Shaping an antibody Fv against a Streptomyces anti-sigma factor antagonist

A site that mixes oily and polar groups poses a chemical problem: a binder must cover the hydrocarbon while replacing the hydrogen bonds that buried polar groups would otherwise make with water. The largely helical site on this Streptomyces anti-sigma factor antagonist is such a surface, with leucine, isoleucine and valine lying close to serine, asparagine, aspartate and arginine.

The target sequence is: MAVAGGIDYDTCDTLQQTLEITDPSLPRVVVDMRQVTFMDSSGINVLLAAYRAHRGAGGWLRLAGTTGAALRALQIVGLDTVIDCHETVDQALRA

The starting Fv is: VH: QVQLVQSGAEVKKPGSSVKVSCKASGGTLRHYAVSWVRQAPGQGLEYLGWIFLLAGFAKYNEKFKGRVTITADKSTSTAYMELSSLRSEDTAVYYCARHQLPSPRKESYYYWGQGTMVTVSS VL: DVVMTQSPLSLPVTLGQPASISCRSSQSLVDSDGDTWLYWFQQRPGQSPRRLIYKVSNRDSGVPDRFSGSGSGTDFTLKISRVEAEDVGVYYCMQQFKLPQTFGQGTKLEIK

Computed backbone of the complex, before any changes:
């Protein structure tokens, strides 16, 4: 799943809907973050909520290609050590 | 106009626990971070930790590891901070604050609660 | 932890005169994208803190333009061009570069 631009209060509801589990037998997602330019607390809330939902359903949520201001936002709050972060989508899928 | 209203002052004995509440009115905490900060009498500000309410995820200042618990009830827009094994040096005013990381799209604001005095004395 | 050191800790100022408060961090607050995570807060007597300045030099909405922030790396300054009676209080710098977020000791501004 690819996401682009800023993830903030104005855009986070769309991301939340996109990250809803549609197949409960396969609650696994890689979020392609390569085009994400920044995140705020709303974006972090949505990603972390989705991470917990997928994990609670017996699956996983992983990030790929997180860089720049988006990576900094995760690092400031310490979530880069909680959510699996990979350089590429292929690496995230193989983990 | 967002207001954060905290629970009232408390007097506690050493070794006990205190739980301070922080409720939003005129707005919500759901999409935000809520931080807890304390200020001992005549001293500066000290950060305890924060919670992301939608996610239900909290992070703590390691100095307080094992003694502080930060929780939330997103349906009531209320955050809670509980400090256990109280000591006299925990006497302070405890503040909650709703905040946002700055973004290029929007200027962010900090909204602070009025503070809750917790006095720990024998 | 990142140590934030303010000077002076006490700052008596004549009304209408400038004031300057220094803050130094024990390490650089600049991230890999060039953003600097240094903030200033004001706490008036008997009130909760309020944010004045974010990311070194950006004033929050409603903060008078007599307040300005500057600096880079590890050395930062809050200036008040003309002190008014309402400026009495304690001023804190804070870093949001590393957990735990830490504050300076505070600078108490008083009218002499």
């Amino acid at each position: 799943m690819a996401v682009a631009g800023g993830i903030d209060y104005d855009t986070c509801d769309t991301l939340q809907q996109t990250l809803e589990i549609t197949d409960p037998s396969l609650p696994r997602v890689v979020v392609d973050m390569r085009q994400v330019t920044f995140m705020d607390s709303s974006g972090i809330n949505v990603l972390l909520a989705a991470y917990r939902a997928h994990r609670g359903a017996g699956g996983w949520l992983r990030l790929a290609g997180t860089t720049g201001a988006a990576l900094r936002a995760l690092q400031i709050v310490g979530l880069d050590t909680v959510i699996d972060c990979h350089e590429t989508v292929d690496q995230a899928l193989r983990a | 106009q967002v207001q954060l209203v905290q629970s009232g002052a408390e007097v506690k004995k050493p070794g006990s626990s205190v739980k301070v509440s922080c409720k939003a009115s005129g707005g919500t905490l759901r999409h935000y971070a809520v931080s807890w900060v304390r200020q001992a009498p005549g001293q500066g500000l000290e950060y305890l930790g924060w919670i992301f309410l939608l996610a239900g995820f909290a992070k703590y200042n390691e100095k307080f590891k094992g003694r502080v618990t930060i929780t939330a009830d997103k349906s009531t827009s209320t955050a809670y901070m509980e400090l256990s094994s109280l000591r006299s040096e925990d006497t302070a005013v405890y503040y909650c604050a709703r905040h946002q990381l700055p973004s290029p799209r929007k200027e962010s604001y900090y909204y602070w609660g009025q503070g809750t005095m917790v006095t720990v004395s024998s | 932890d990142v140590v934030m050191t303010q000077s002076p800790l006490s700052l008596p100022v004549t009304l209408g005169q400038p004031a300057s408060i220094s803050c130094r961090s024990s390490q650089s607050l600049v991230d890999s994208d060039g953003d600097t995570w240094l903030y200033w807060f004001q706490q008036r007597p008997g009130q909760s803190p309020r944010r004045l300045i974010y990311k070194v030099s950006n004033r929050d909405s409603g903060v008078p333009d007599r307040f300005s922030g500057s600096g880079s790396g590890t050395d930062f300054t809050l200036k008040i061009s003309r002190v008014e009676a309402e400026d009495v209080g304690v001023y804190y710098c804070m870093q949001q570069f590393k957990l735990p977020q830490t504050f300076g000791q505070g600078t108490k501004l008083e009218i002499k």

All structures and binding outcomes here are predicted by a computer model, and none is measured in an assay. Residues are numbered sequentially along each chain. Each candidate in this ranked series is made from the best design so far, the incumbent, and compared with it.

The first candidate carries heavy-chain F52Y in CDR-H2, where phenylalanine rests against target S41, I44, N45 and V77. With this mutation, binding is expected to decrease relative to the incumbent. The model cannot place the variant reliably, but one inference is that the added hydroxyl finds neither room nor a partner.

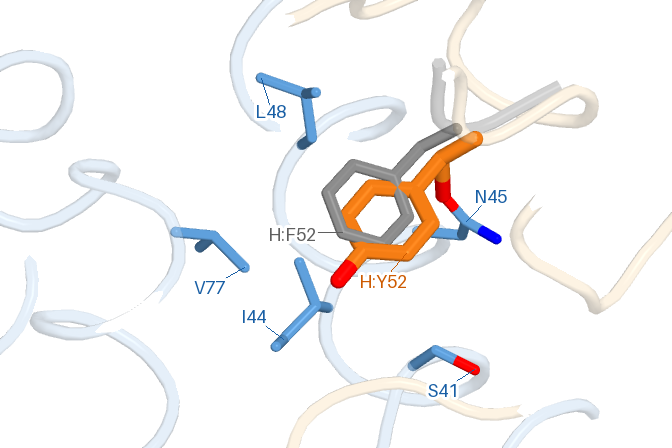
Heavy-chain F52Y beside target S41, I44, N45, L48 and V77, with the old side chain gray, the new one orange and target residues blue. Throughout, dashed lines are the polar contacts of just the one model drawn; the text counts only contacts that most of the models share.

Heavy-chain L54Q alters a CDR-H2 leucine that touches target N45 and V46 and hydrogen-bonds to N45 through its backbone. As a result of the mutation, predicted affinity decreases. No dependable pose emerges. A polar amide is probably a poorer cover for target V46 than leucine, which stays.

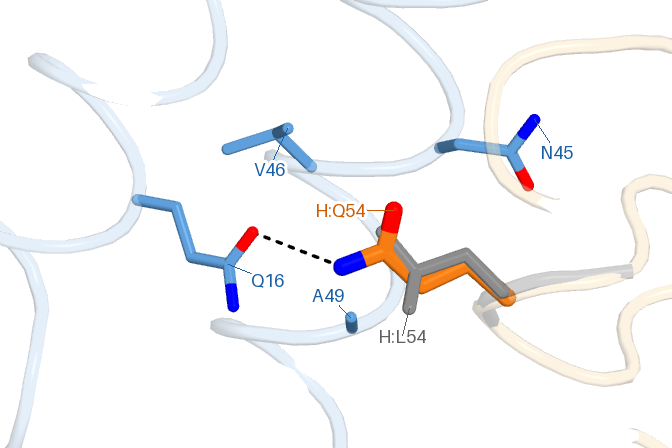
Heavy-chain L54Q with target Q16, N45, V46 and A49.

A change is made in CDR-L1: light-chain W37L, replacing a tryptophan that lies against target R72 and I76. The predicted outcome for binding is a decline, and the new contacts are uncertain. Leucine may have too little to offer the arginine, having neither an aromatic face nor a polar group.

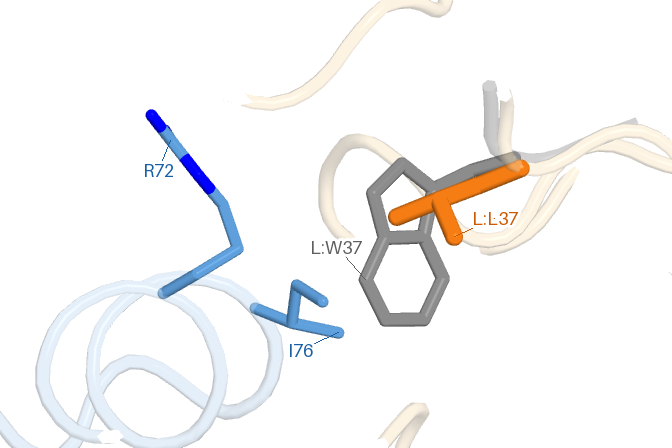
Light-chain W37L, laid onto the earlier design's pose, with target R72 and I76.

In CDR-H3, heavy-chain Q100H replaces a glutamine that touches and hydrogen-bonds to target D40 and S41, including the S41 backbone. What this mutation does, in the model, is reduce binding. The variant has no trustworthy pose, though a rigid imidazole plausibly cannot reach the partners that a longer, flexible side chain can.

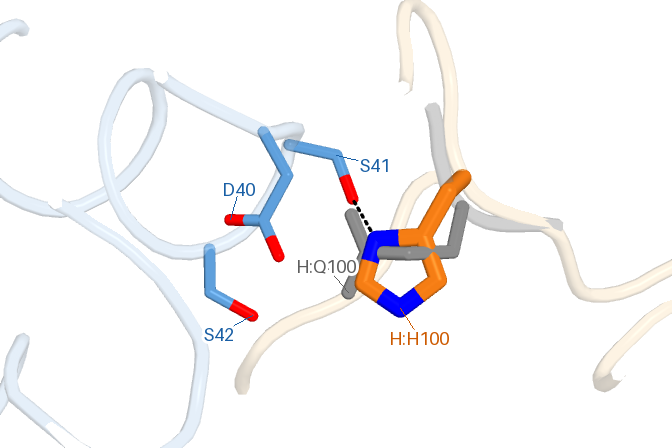
Heavy-chain Q100H with target D40, S41 and S42.

Heavy-chain S103T adds a methyl group to a CDR-H3 serine that contacts target F38. The computed outcome is a more stable complex. Threonine touches both F38 and D40 of the target, suggesting that it fills the space better while keeping a hydroxyl. Other contacts shift: heavy-chain H31 gains a backbone hydrogen bond to target S41, for example, while heavy-chain L101 loses one. This candidate becomes the incumbent.

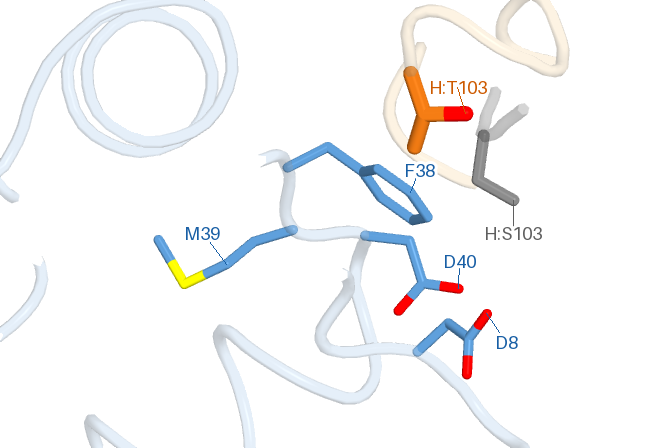
Heavy-chain S103T with target D8, F38, M39 and D40.

Heavy-chain G56D puts an acid at a CDR-H2 glycine whose backbone hydrogen-bonds to target R52. Once aspartate is in place, binding is expected to fall far below the incumbent's. The backbone bond survives, but no salt bridge to the arginine appears. The contacts do not explain so large a loss; perhaps the loop needs backbone angles that only glycine adopts easily.

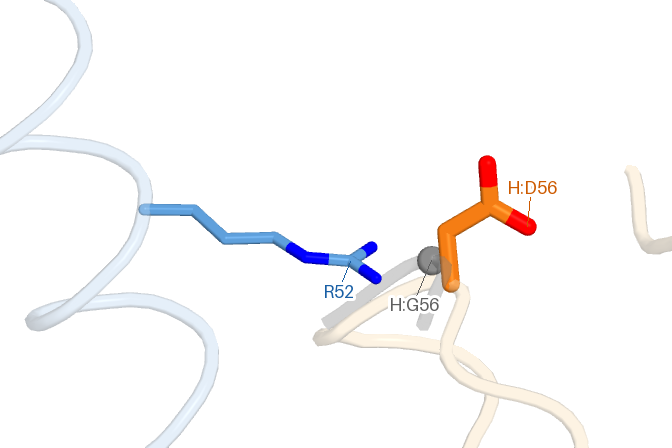
Heavy-chain G56D with target R52.

Heavy-chain F52V puts a small, branched side chain in place of the ring that meets target S41, I44, N45 and V77. As a result, predicted affinity drops sharply. The model settles on no clear arrangement, and valine is probably too short to span these residues.

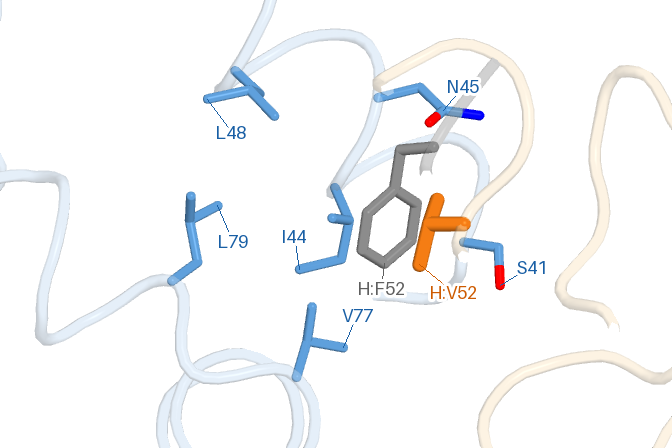
Heavy-chain F52V with target S41, I44, N45, L48, V77 and L79.

Another change is made at the same ring, with the same target neighbors: heavy-chain F52L. The predicted outcome is a steep decline in binding, again without a reliable pose. Since tyrosine, valine and leucine all fall short, the position appears to need the flat, wholly nonpolar ring of phenylalanine.

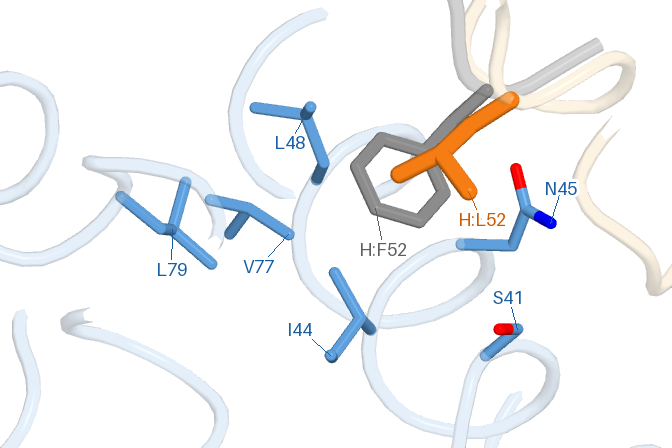
Heavy-chain F52L with target S41, I44, N45, L48, V77 and L79.

Heavy-chain A55V enlarges a CDR-H2 alanine that sits against target N45, L48 and A49, with backbone hydrogen bonds to N45 and R52. What the mutation does is greatly reduce predicted binding. Its contacts cannot be assigned with confidence. Two extra methyl groups may push the loop off the helix, putting those backbone bonds out of reach.

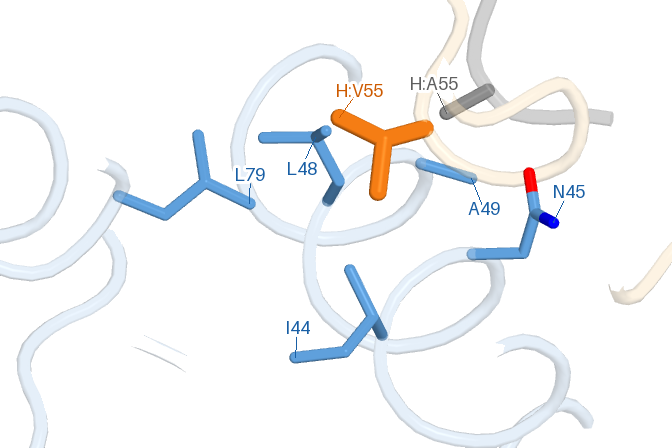
Heavy-chain A55V, laid onto the earlier design's pose, with target I44, N45, L48, A49 and L79.

Heavy-chain T103R brings a long, positive side chain to the position touching target F38 and D40. The modelled outcome is a much less stable complex. Arginine forms a salt bridge with D40 but leaves F38, and heavy-chain R105 loses its contact with that ring too. The ion pair apparently cannot repay the lost packing, so threonine stays.

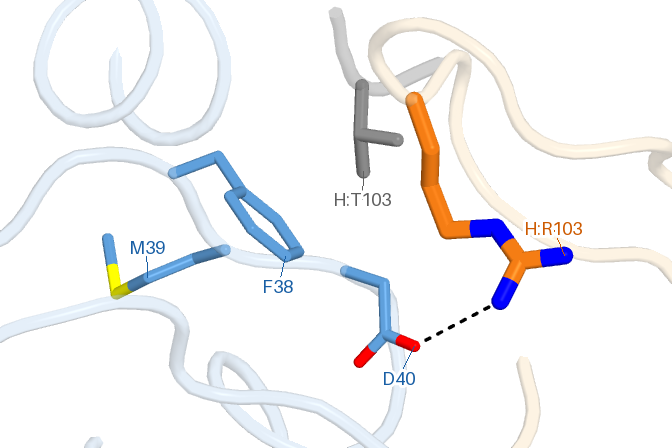
Heavy-chain T103R with target F38, M39 and D40.

Light-chain L99F replaces a CDR-L3 leucine that touches target I76 and V77. With this mutation, binding is expected to rise far above the incumbent's. Phenylalanine lies against target V77 and G78, while heavy-chain W50 gains contacts with target L48 and L79 and a hydrogen bond to the V77 backbone. Glycine leaves room for a flat ring to approach the main chain, and the benefit probably reflects both that fit and the better seating of the tryptophan. This candidate becomes the incumbent.

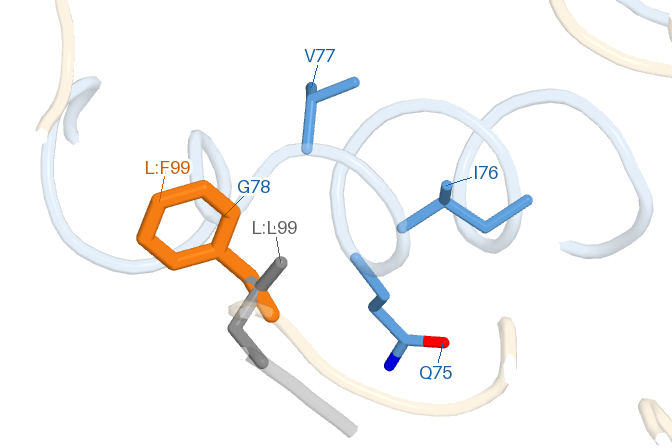
Light-chain L99F with target Q75, I76, V77 and G78.

Heavy-chain P102M replaces a CDR-H3 proline resting on target I76. As a result, computed affinity decreases greatly. Methionine only grazes target M39, D40, A69, R72 and A73, and heavy-chain Q100 trades its side-chain hydrogen bonds to target S41 for one between backbones. Proline's rigidity likely holds the loop in a shape that also serves its neighbors.

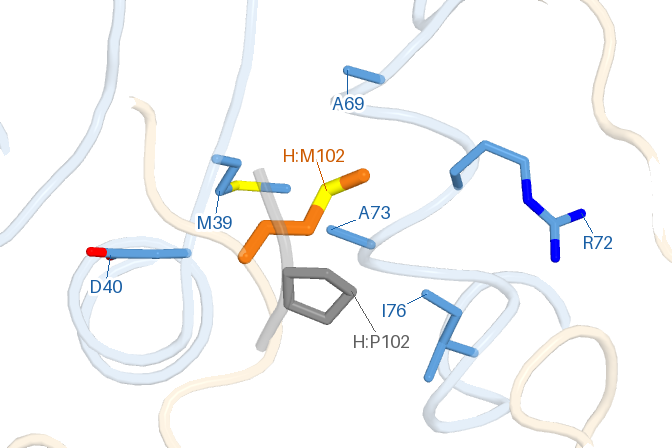
Heavy-chain P102M with target M39, D40, A69, R72, A73 and I76.

A change is made in CDR-H1: heavy-chain A33Y, at an alanine that scarcely reaches target S41. The predicted outcome for binding is an improvement. Tyrosine extends to target V77, and heavy-chain L101 shifts its contact from V77 to target I76. Fuller coverage of this hydrophobic pair seems to outweigh losses elsewhere, including the contact of heavy-chain W50 with target L48. The mutation is carried forward.

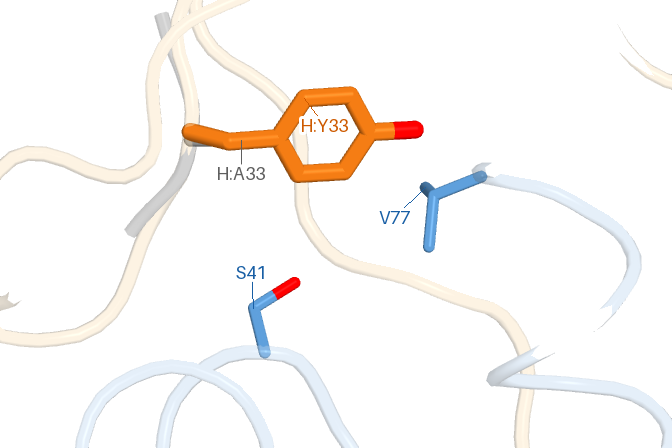
Heavy-chain A33Y with target S41 and V77.

Heavy-chain L53T alters a CDR-H2 residue that engages target N45 through a backbone hydrogen bond. What this does, by prediction, is leave binding about as it was. Threonine keeps the same bond, which suggests that the side chain matters little here. The incumbent retains leucine.

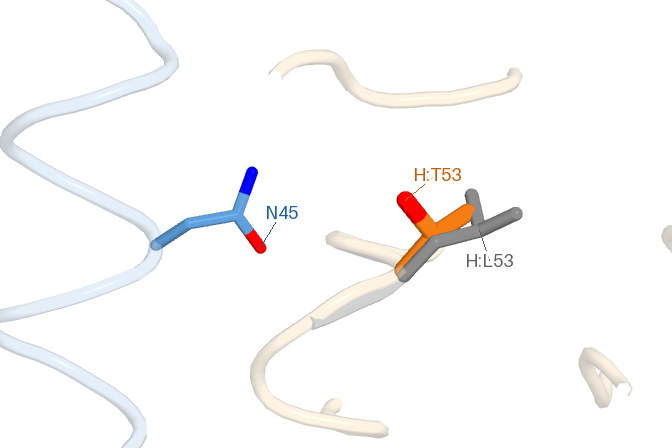
Heavy-chain L53T with target N45.

Light-chain W37D puts a small acid in place of the tryptophan against target R72 and I76. The computed outcome is a complex of roughly unchanged stability. Aspartate gives up the packing but forms a salt bridge with R72, and light-chain D33 gains contacts with target G68 and R72. Charge pairing may compensate for the ring as leucine could not, although that mutation is judged in an earlier background. Tryptophan is kept.

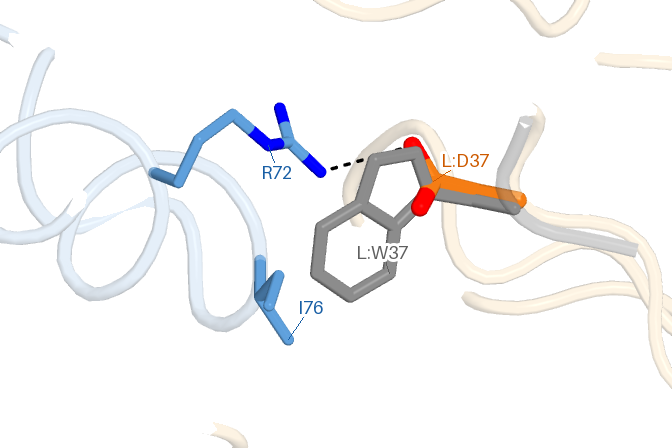
Light-chain W37D with target R72 and I76.

Heavy-chain T103I exchanges the hydroxyl for an ethyl group at the threonine touching target F38 and D40. In this variant, binding is expected to decrease relative to the incumbent. Isoleucine touches the same two residues, so the contacts alone give no reason. Taken with serine and arginine, it suggests a preference for a compact, branched side chain that remains polar beside the target's aspartate.

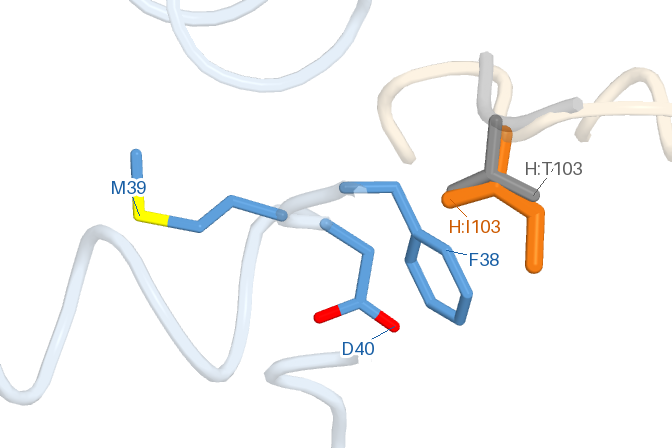
Heavy-chain T103I with target F38, M39 and D40.

Heavy-chain Q100E converts the amide that hydrogen-bonds to target D40 and S41 into a carboxylate. Predicted affinity holds about level. Glutamate keeps the bonds to the side chain and backbone of S41, but loses the bond to D40 and sits near its like charge. Set beside histidine, this implies that shape and reach toward S41 matter more than charge. The incumbent keeps glutamine.

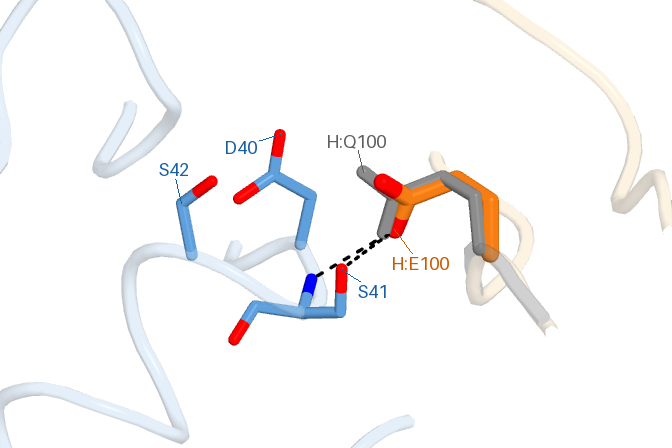
Heavy-chain Q100E with target D40, S41 and S42.

The best design overall carries heavy-chain A33Y and S103T with light-chain L99F. Its predicted binding is far better than that of the starting Fv, and its interface is modelled with confidence.

Its sequence is: VH: QVQLVQSGAEVKKPGSSVKVSCKASGGTLRHYYVSWVRQAPGQGLEYLGWIFLLAGFAKYNEKFKGRVTITADKSTSTAYMELSSLRSEDTAVYYCARHQLPTPRKESYYYWGQGTMVTVSS VL: DVVMTQSPLSLPVTLGQPASISCRSSQSLVDSDGDTWLYWFQQRPGQSPRRLIYKVSNRDSGVPDRFSGSGSGTDFTLKISRVEAEDVGVYYCMQQFKFPQTFGQGTKLEIK

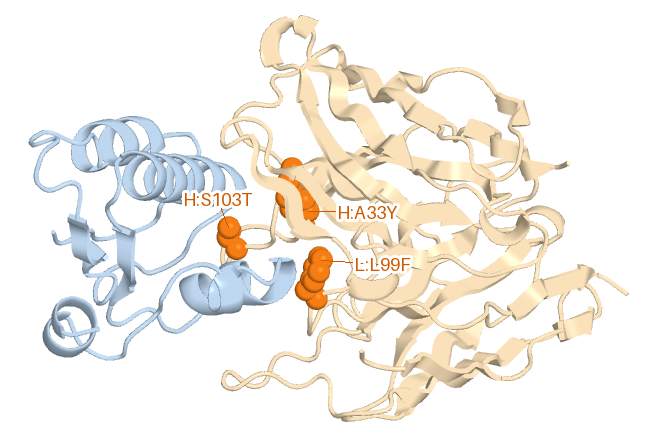
The whole final complex, with the target pale blue, the binder pale orange and the side chains that differ from the start as orange spheres.

The predictions favor aromatic rings around target V77: phenylalanine at heavy-chain 52 and light-chain 99 and tyrosine at heavy-chain 33, alongside heavy-chain W50. Along the target helix from N45 to R52, they favor nonpolar leucine at heavy-chain 54, followed by alanine and glycine, whose small size probably lets the backbone hydrogen-bond at close range. In heavy-chain CDR-H3, they favor glutamine or glutamate at 100 to reach target S41, proline at 102 against target I76, and threonine at 103 against target F38 and D40.

There is predicted latitude at heavy-chain 53, which accepts leucine or threonine, and at light-chain 37, where tryptophan or aspartate can engage target R72 but leucine fares worse. In the heavy chain, the predictions advise against a hydroxylated or aliphatic replacement at 52, a polar amide at 54, added bulk at 55, an acid at 56, histidine at 100, a flexible chain at 102, and a long or purely oily side chain at 103, even one that gains a salt bridge.